Mutating a minibinder against an HTH luxR-type protein

The target is an HTH luxR-type domain-containing protein from Enterobacteriaceae, possibly a single domain of it.

Target sequence: MTKAYNLNVLRNLFPELTKMQIEVSALYSLGCTYEVIADIHHISPNTVRSHLRESTKALNVDGHESLRAVFLLRTHIHILEKVTK

Starting binder sequence: SKEIEEEMKQFFKKLKKLNKEEIKEYIKEIVKYFADALGLDEEELIKITGKSGLFSNRKDLIKFIKKYLKQ

In silico complex, binder last:
């Protein structure tokens, strides 16, 4: 199994979240279904749902769609600044 | 929510200023960044996110992000 060495950048962008929360939230924000995420991480869809719920609490947002918005915005702003500097 | 809307506005303003080659480079960086962070091949990442639009072009990227912010 290949693990990206750049995960630390995401951990720096989301100090509120655990590693698993970041990975689940990233896949969710990119449009993956609960079942796809569950298969990738070898967990249940209920466990995926719990990770997302805890992520919303950690980021102090309401609901999974606000989670998606914050996640995409932080990551895309960071990447855009990297490319345009 | 006001802060998110303002950040999105600034993001889209910057994104719209990119020329054609800069947009291609930005999309490449998005794919690489998430694939590296998630431990996936770039082709697999594109496949599992399906036709999200994040990896296609500026129009589809904006459409995808707006979809989830508007909700």
């Amino acid at each position: 199994m290949t693990k990206a060495y750049n995960l630390n950048v995401l951990r720096n962008l989301f100090p509120e979240l655990t590693k698993m929360q970041i990975e689940v939230s990233a896949l969710y924000s990119l449009g993956c279904t609960y079942e796809v995420i569950a298969d990738i991480h070898h967990i249940s869809p209920n466990t995926v749902r719990s990770h997302l719920r805890e992520s919303t609490k950690a980021l102090n947002v309401d609901g999974h769609e606000s989670l998606r918005a914050v996640f995409l915005l932080r990551t895309h702003i960071h990447i855009l600044e990297k490319v345009t500097k | 929510s006001k802060e998110i809307e303002e950040e999105m506005k600034q993001f889209f303003k910057k994104l719209k200023k990119l020329n054609k080659e800069e947009i291609k480079e930005y999309i490449k960086e998005i794919v690489k960044y998430f694939a590296d962070a998630l431990g996936l091949d770039e082709e697999e990442l594109i496949k599992i996110t399906g036709k999200s639009g994040l990896f296609s072009n500026r129009k589809d990227l904006i459409k995808f992000i707006k979809k989830y912010l508007k909700q």

Every structure and every effect on binding described here is a computed prediction, not a measurement.

Is the binder mutation E25Q predicted to raise, lower or preserve binding relative to the parent, meaning the best design so far?

Result: It is predicted to preserve it, and the starting design remains the parent. In binder helix 2, E25 rests against target V83, whereas glutamine only grazes that residue. Neither the negative charge nor this contact seems to matter much.

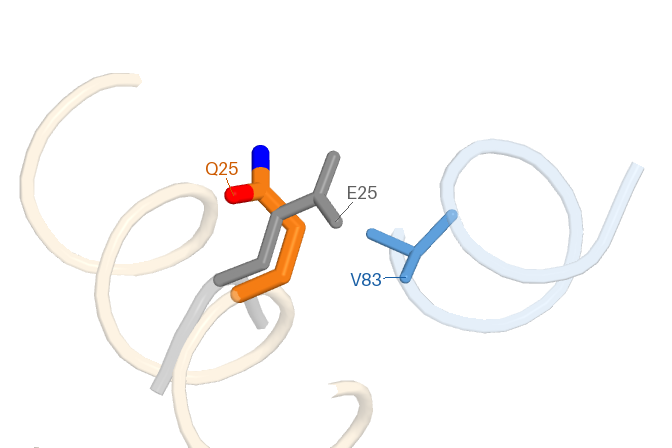
E25Q beside target V83, with the old side chain in gray, the new one in orange and target residues in blue. In every panel, a dashed line is a polar contact in that particular model; the text goes by what most predictions agree on, which may be fewer bonds.

How would you classify the predicted effect of Y26F on binding: increased, decreased or unchanged?

Result: Increased, and this mutant becomes the parent. Y26, in helix 2, hydrogen-bonds to target H76 and lies against I79, L80 and V83. Phenylalanine gives up the hydrogen bond and V83, packing against H76, I79 and L80, while binder Y33 and A37 gain contact with target N6. A plain ring may suit this largely nonpolar patch because burying a hydroxyl has a cost that a hydrogen bond does not always repay.

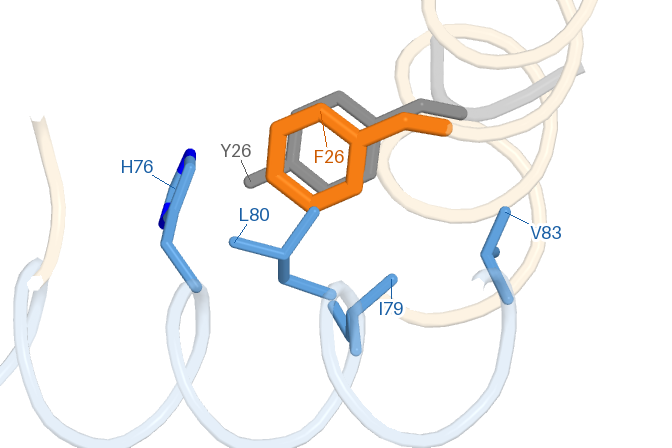
Y26F with target H76, I79, L80 and V83.

What is the expected binding outcome of L38P relative to the parent?

Result: Likely much impaired, so the mutation is dropped. L38, in helix 2, nestles against target E23, A26 and L27. With proline, the binder can no longer be placed reliably on the target. Proline lacks both leucine's reach and the backbone NH that helices use for hydrogen bonding, so packing and fold may both suffer.

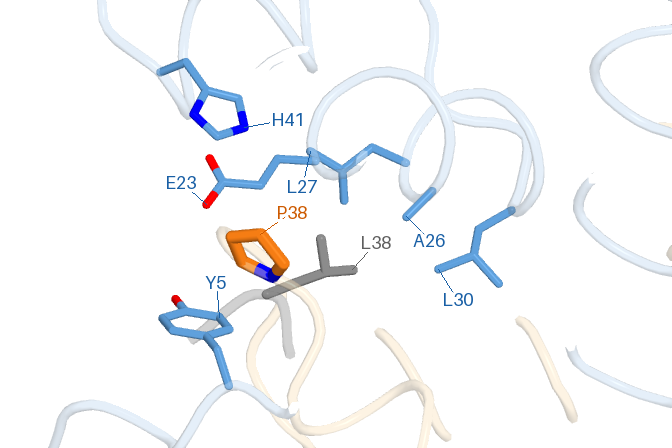
L38P near target E23, A26, L27 and L30.

Is the F11V mutant predicted to bind the target more strongly?

Result: No, it is predicted to bind far more weakly, and F11 stays. This ring in helix 1 spans target L73, H76, I77 and L80, and the valine mutant yields no trustworthy arrangement of the complex. Valine is hydrophobic too, but it is probably too short to cover this stretch of target helix, and it is less at home in a helix itself.

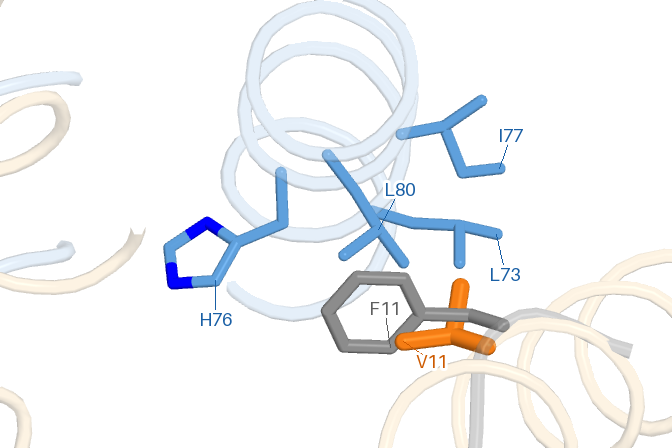
F11V with target L73, H76, I77 and L80.

True or false: Y33L would outperform the parent in predicted binding?

Result: True, and Y33L joins Y26F in the parent. In helix 2, Y33 touches target N6 and I79. Leucine keeps I79 and trades N6 for V9, L10 and T75, suggesting that a compact aliphatic side chain fits better among these mostly nonpolar residues. Elsewhere, binder E22 replaces E29 against target V83, while binder A37 and L38 lose target N6 and A26, respectively.

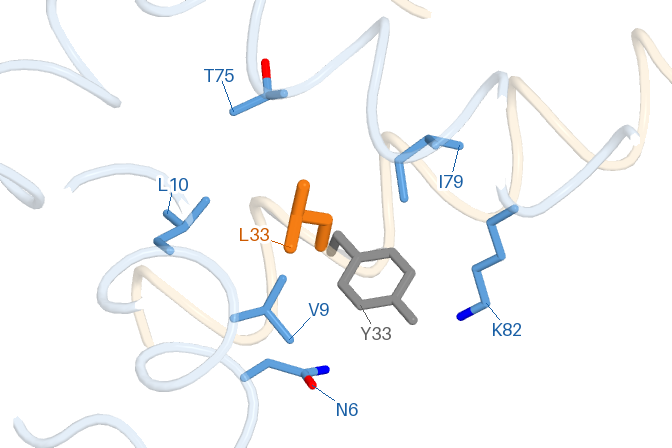
Y33L among target N6, V9, L10, T75 and I79.

Should L54I be expected to raise, lower or preserve binding?

Result: It is expected to raise it, and the parent now carries Y26F+Y33L+L54I. From a binder loop, L54 only brushes target L30 and H76, whereas isoleucine sits firmly against L30. Binder F64 also gains target S29, and binder Y68 gains target E65 and a hydrogen bond to R68, though binder E22, I65 and L69 lose contacts. Branching nearer the backbone may seat the loop better and shift the neighboring helix.

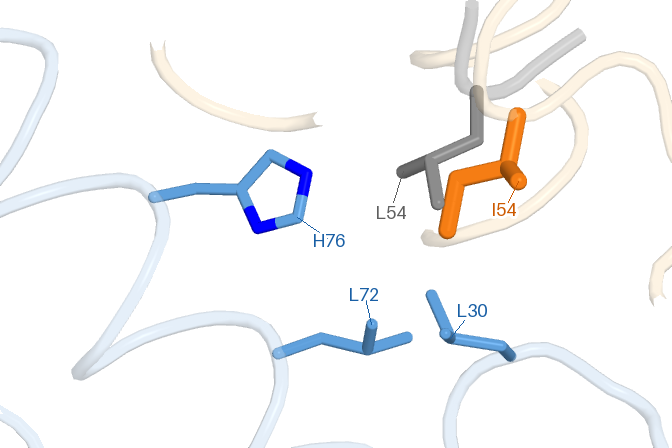
L54I near target L30, L72 and H76.

Is predicted binding increased, decreased or unchanged by E7K?

Result: Decreased, so the parent keeps E7. This glutamate in helix 1 leans on target I77, which lysine scarcely reaches. Farther away, binder F64 loses target S29 and binder Y68 loses its hydrogen bond to target R68. Reversing the charge may disturb the helix or its placement, although E7 has no salt bridge with the target to lose.

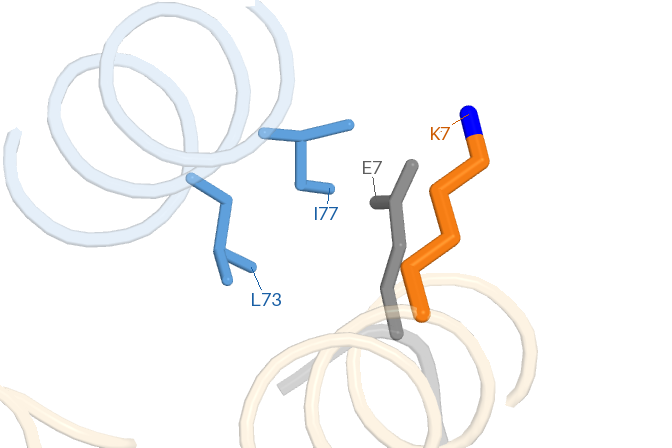
E7K beside target L73 and I77.

How is L33T expected to bind compared with the parent?

Result: Binding is likely impaired, and L33 stays. Threonine holds on to target V9 and I79 but loses L10 and T75, and contacts shift along binder helix 4. Together with the earlier tyrosine, this suggests that the site favors a medium-sized nonpolar side chain over either a large ring or a short polar group.

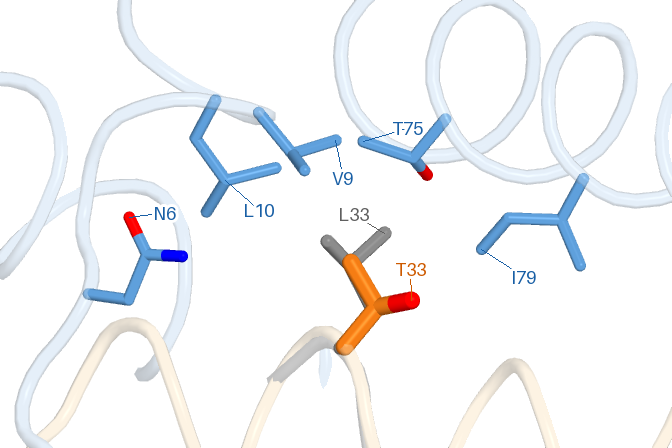
L33T among target V9, L10, T75 and I79.

Does the prediction have I48R binding more strongly than the parent?

Result: No, it appears to bind more weakly and is set aside. I48, in helix 3, packs against C32 in a target loop. Arginine contacts target I40 instead and forms no salt bridge with the target. A long, charged side chain seems a poor substitute for a compact nonpolar one beside the cysteine.

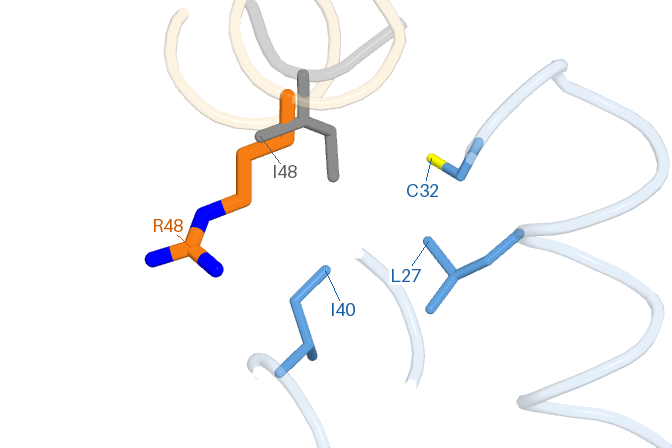
I48R near target L27, C32 and I40.

True or false: G50A is predicted to outperform the parent?

Result: False, it is predicted to underperform, and G50 stays. Neither glycine nor alanine at this loop position touches the target consistently, and the only change is a new contact between binder L69 and target A69. The contacts do not explain the loss. Glycine may allow a backbone turn that alanine strains.

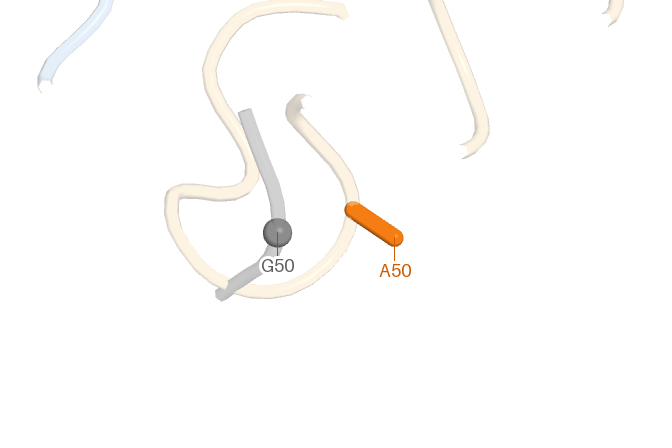
G50A, with no target residue close enough to be drawn.

Would L61F raise, lower or preserve predicted binding?

Result: It would lower it, so the parent is unchanged. In helix 4, both leucine and phenylalanine pack against target H76. Binder I48 gains target I40, but binder F64 and Y68 lose target S29 and E65, respectively. The rigid ring may fit less well than leucine and nudge the helix, even while retaining the local contact.

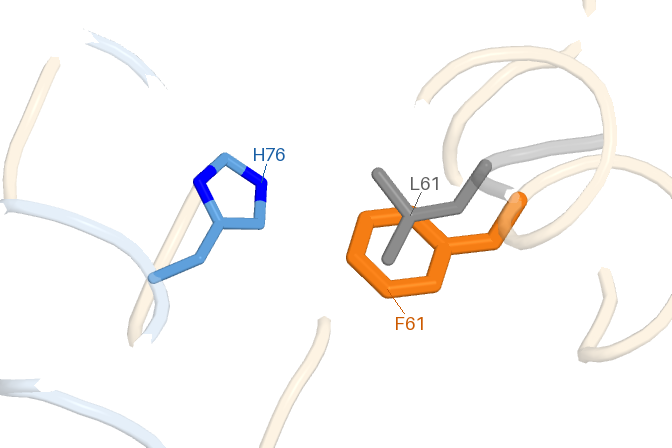
L61F beside target H76.

Would you class the predicted binding of E25T as increased, decreased or unchanged?

Result: Unchanged, and the parent keeps E25. Threonine rests against target V83 just as glutamate does. With glutamine also making little difference, this helix 2 position appears tolerant of polar side chains of different length and charge.

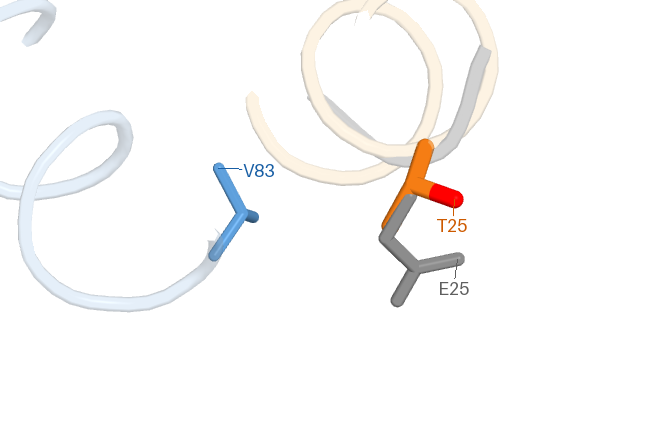
E25T beside target V83.

What binding outcome is expected for L18I against the parent?

Result: Likely impaired, and the mutation is not kept. Both residues reach target L80 from a binder loop. Binder E22 and L69 gain contacts, while binder F64 loses target S29 and binder Y68 loses target E65 and its hydrogen bond to R68. The local contact offers no explanation, but branching near the backbone may alter the loop. The swap that helps at position 54 is evidently not a general rule.

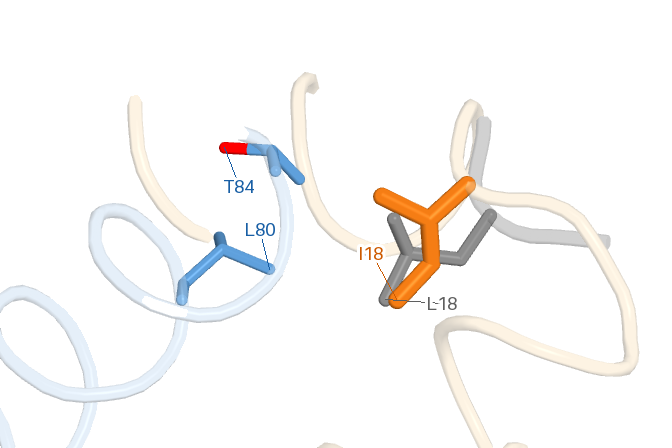
L18I near target L80 and T84.

Is the M8F mutant predicted to be a stronger binder?

Result: No, it appears comparable, so M8 stays. In helix 1, methionine contacts target L73, and phenylalanine extends this to A69 and L72. Meanwhile, binder E7 gains target L73 as binder F11 loses it, binder F64 loses target S29, and the hydrogen bond from binder Y68 to target R68 disappears. The wider coverage may simply be offset by these losses.

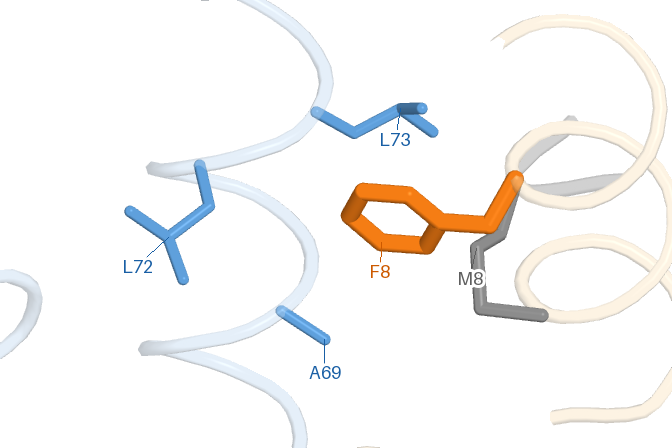
M8F with target A69, L72 and L73.

True or false: I48F would beat the parent in predicted binding?

Result: False, it would underperform and is discarded. Phenylalanine loses isoleucine's contact with target C32 and finds no lasting partner on the target. Binder F64 and Y68 also lose contacts. Since arginine loses C32 as well, compact shape seems to matter here, and being hydrophobic is not enough.

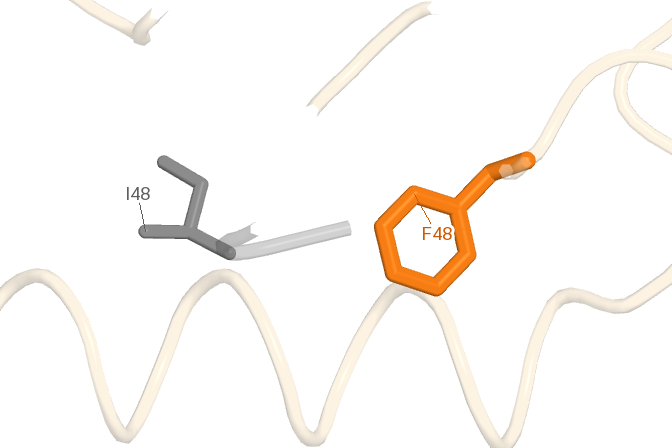
I48F, with the old binder overlaid on the new pose and no target residue near enough to be drawn.

Is F64L predicted to raise, lower or preserve binding?

Result: It is predicted to preserve it, and the parent retains F64. The ring in helix 4 covers target S29, L30 and L72, whereas leucine just skims L72. Binder I54 and I65 move into contact with target L72 and may compensate. Binder Y68 again loses its hydrogen bond to target R68, so, as with M8F, that bond looks dispensable.

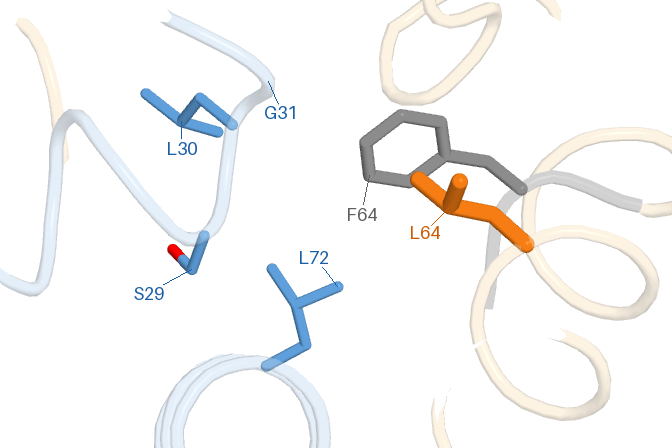
F64L near target S29, L30 and L72.

Does F34I leave predicted binding increased, decreased or unchanged?

Result: Greatly decreased, so F34 stays. From helix 2, its ring lies against target A26, L30, F71 and T75. Isoleucine keeps A26 and L30 but misses F71 and T75, and the salt bridge between binder E29 and target K82 is lost. New contacts from binder I30, L45 and F55 do not make up the difference. The ring probably anchors the binder by bridging target helices in a way that the shorter side chain cannot.

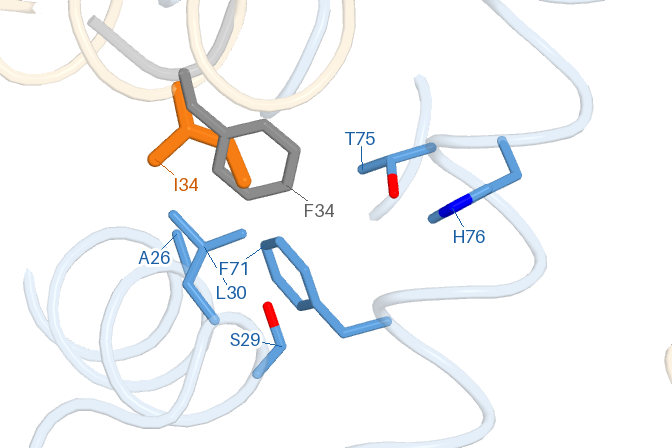
F34I among target A26, L30, F71 and T75.

How is L61Q expected to compare with the parent in binding?

Result: Likely impaired, and L61 stays. Glutamine keeps the packing against target H76 and adds a hydrogen bond to it, while binder I65 gains target H76 and binder F64 loses target S29. The polar amide may cost more to bury than the bond returns. Given the phenylalanine result, both leucine's shape and its nonpolar character seem to count.

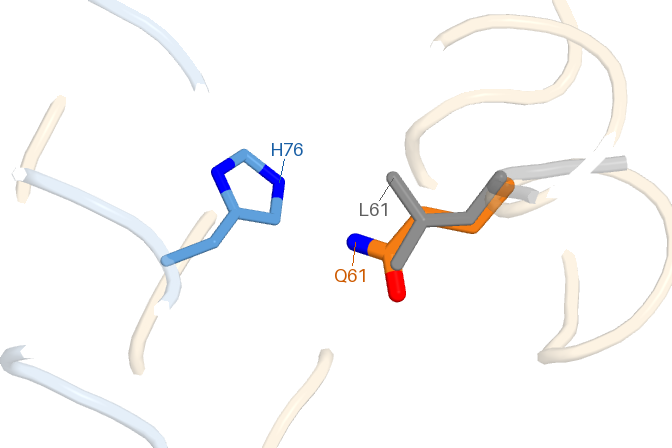
L61Q beside target H76.

The best design overall is Y26F+Y33L+L54I. It is predicted to bind far better than the starting design, with a confidently modelled interface.

Final binder sequence: SKEIEEEMKQFFKKLKKLNKEEIKEFIKEIVKLFADALGLDEEELIKITGKSGIFSNRKDLIKFIKKYLKQ

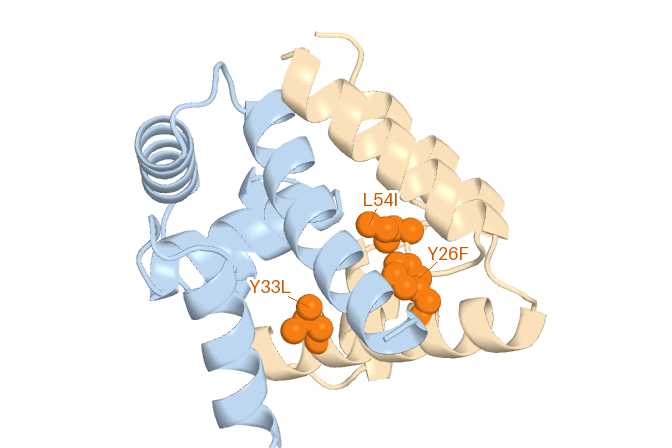
The whole final complex, with the target in pale blue, the binder in pale orange and the side chains that differ from the start as orange spheres.

For this target, the predictions favor closely fitted nonpolar side chains. Binder F11 covers target L73, H76, I77 and L80, and binder F34 covers target A26, L30, F71 and T75; both appear to need a large ring. Binder L38, against target E23 and L27, is also sensitive, though proline cannot separate its role in packing from its role in the fold.

Around these, the predictions favor phenylalanine at binder position 26 against target H76, I79 and L80, leucine at 33 against target V9, L10, T75 and I79, and isoleucine at 54 against target L30. They also favor keeping binder L18 by target L80, I48 by target C32 and L61 by target H76, along with binder E7 and G50. Binder positions 8, 25 and 64 tolerate the replacements tried.

The predictions argue against shrinking the aromatic anchors, putting proline at 38, enlarging 48 or 61, and making 33 polar. They also discourage adding polar groups just to hydrogen-bond to target H76: at both binder positions 26 and 61, a nonpolar side chain fares better than the one that makes the bond.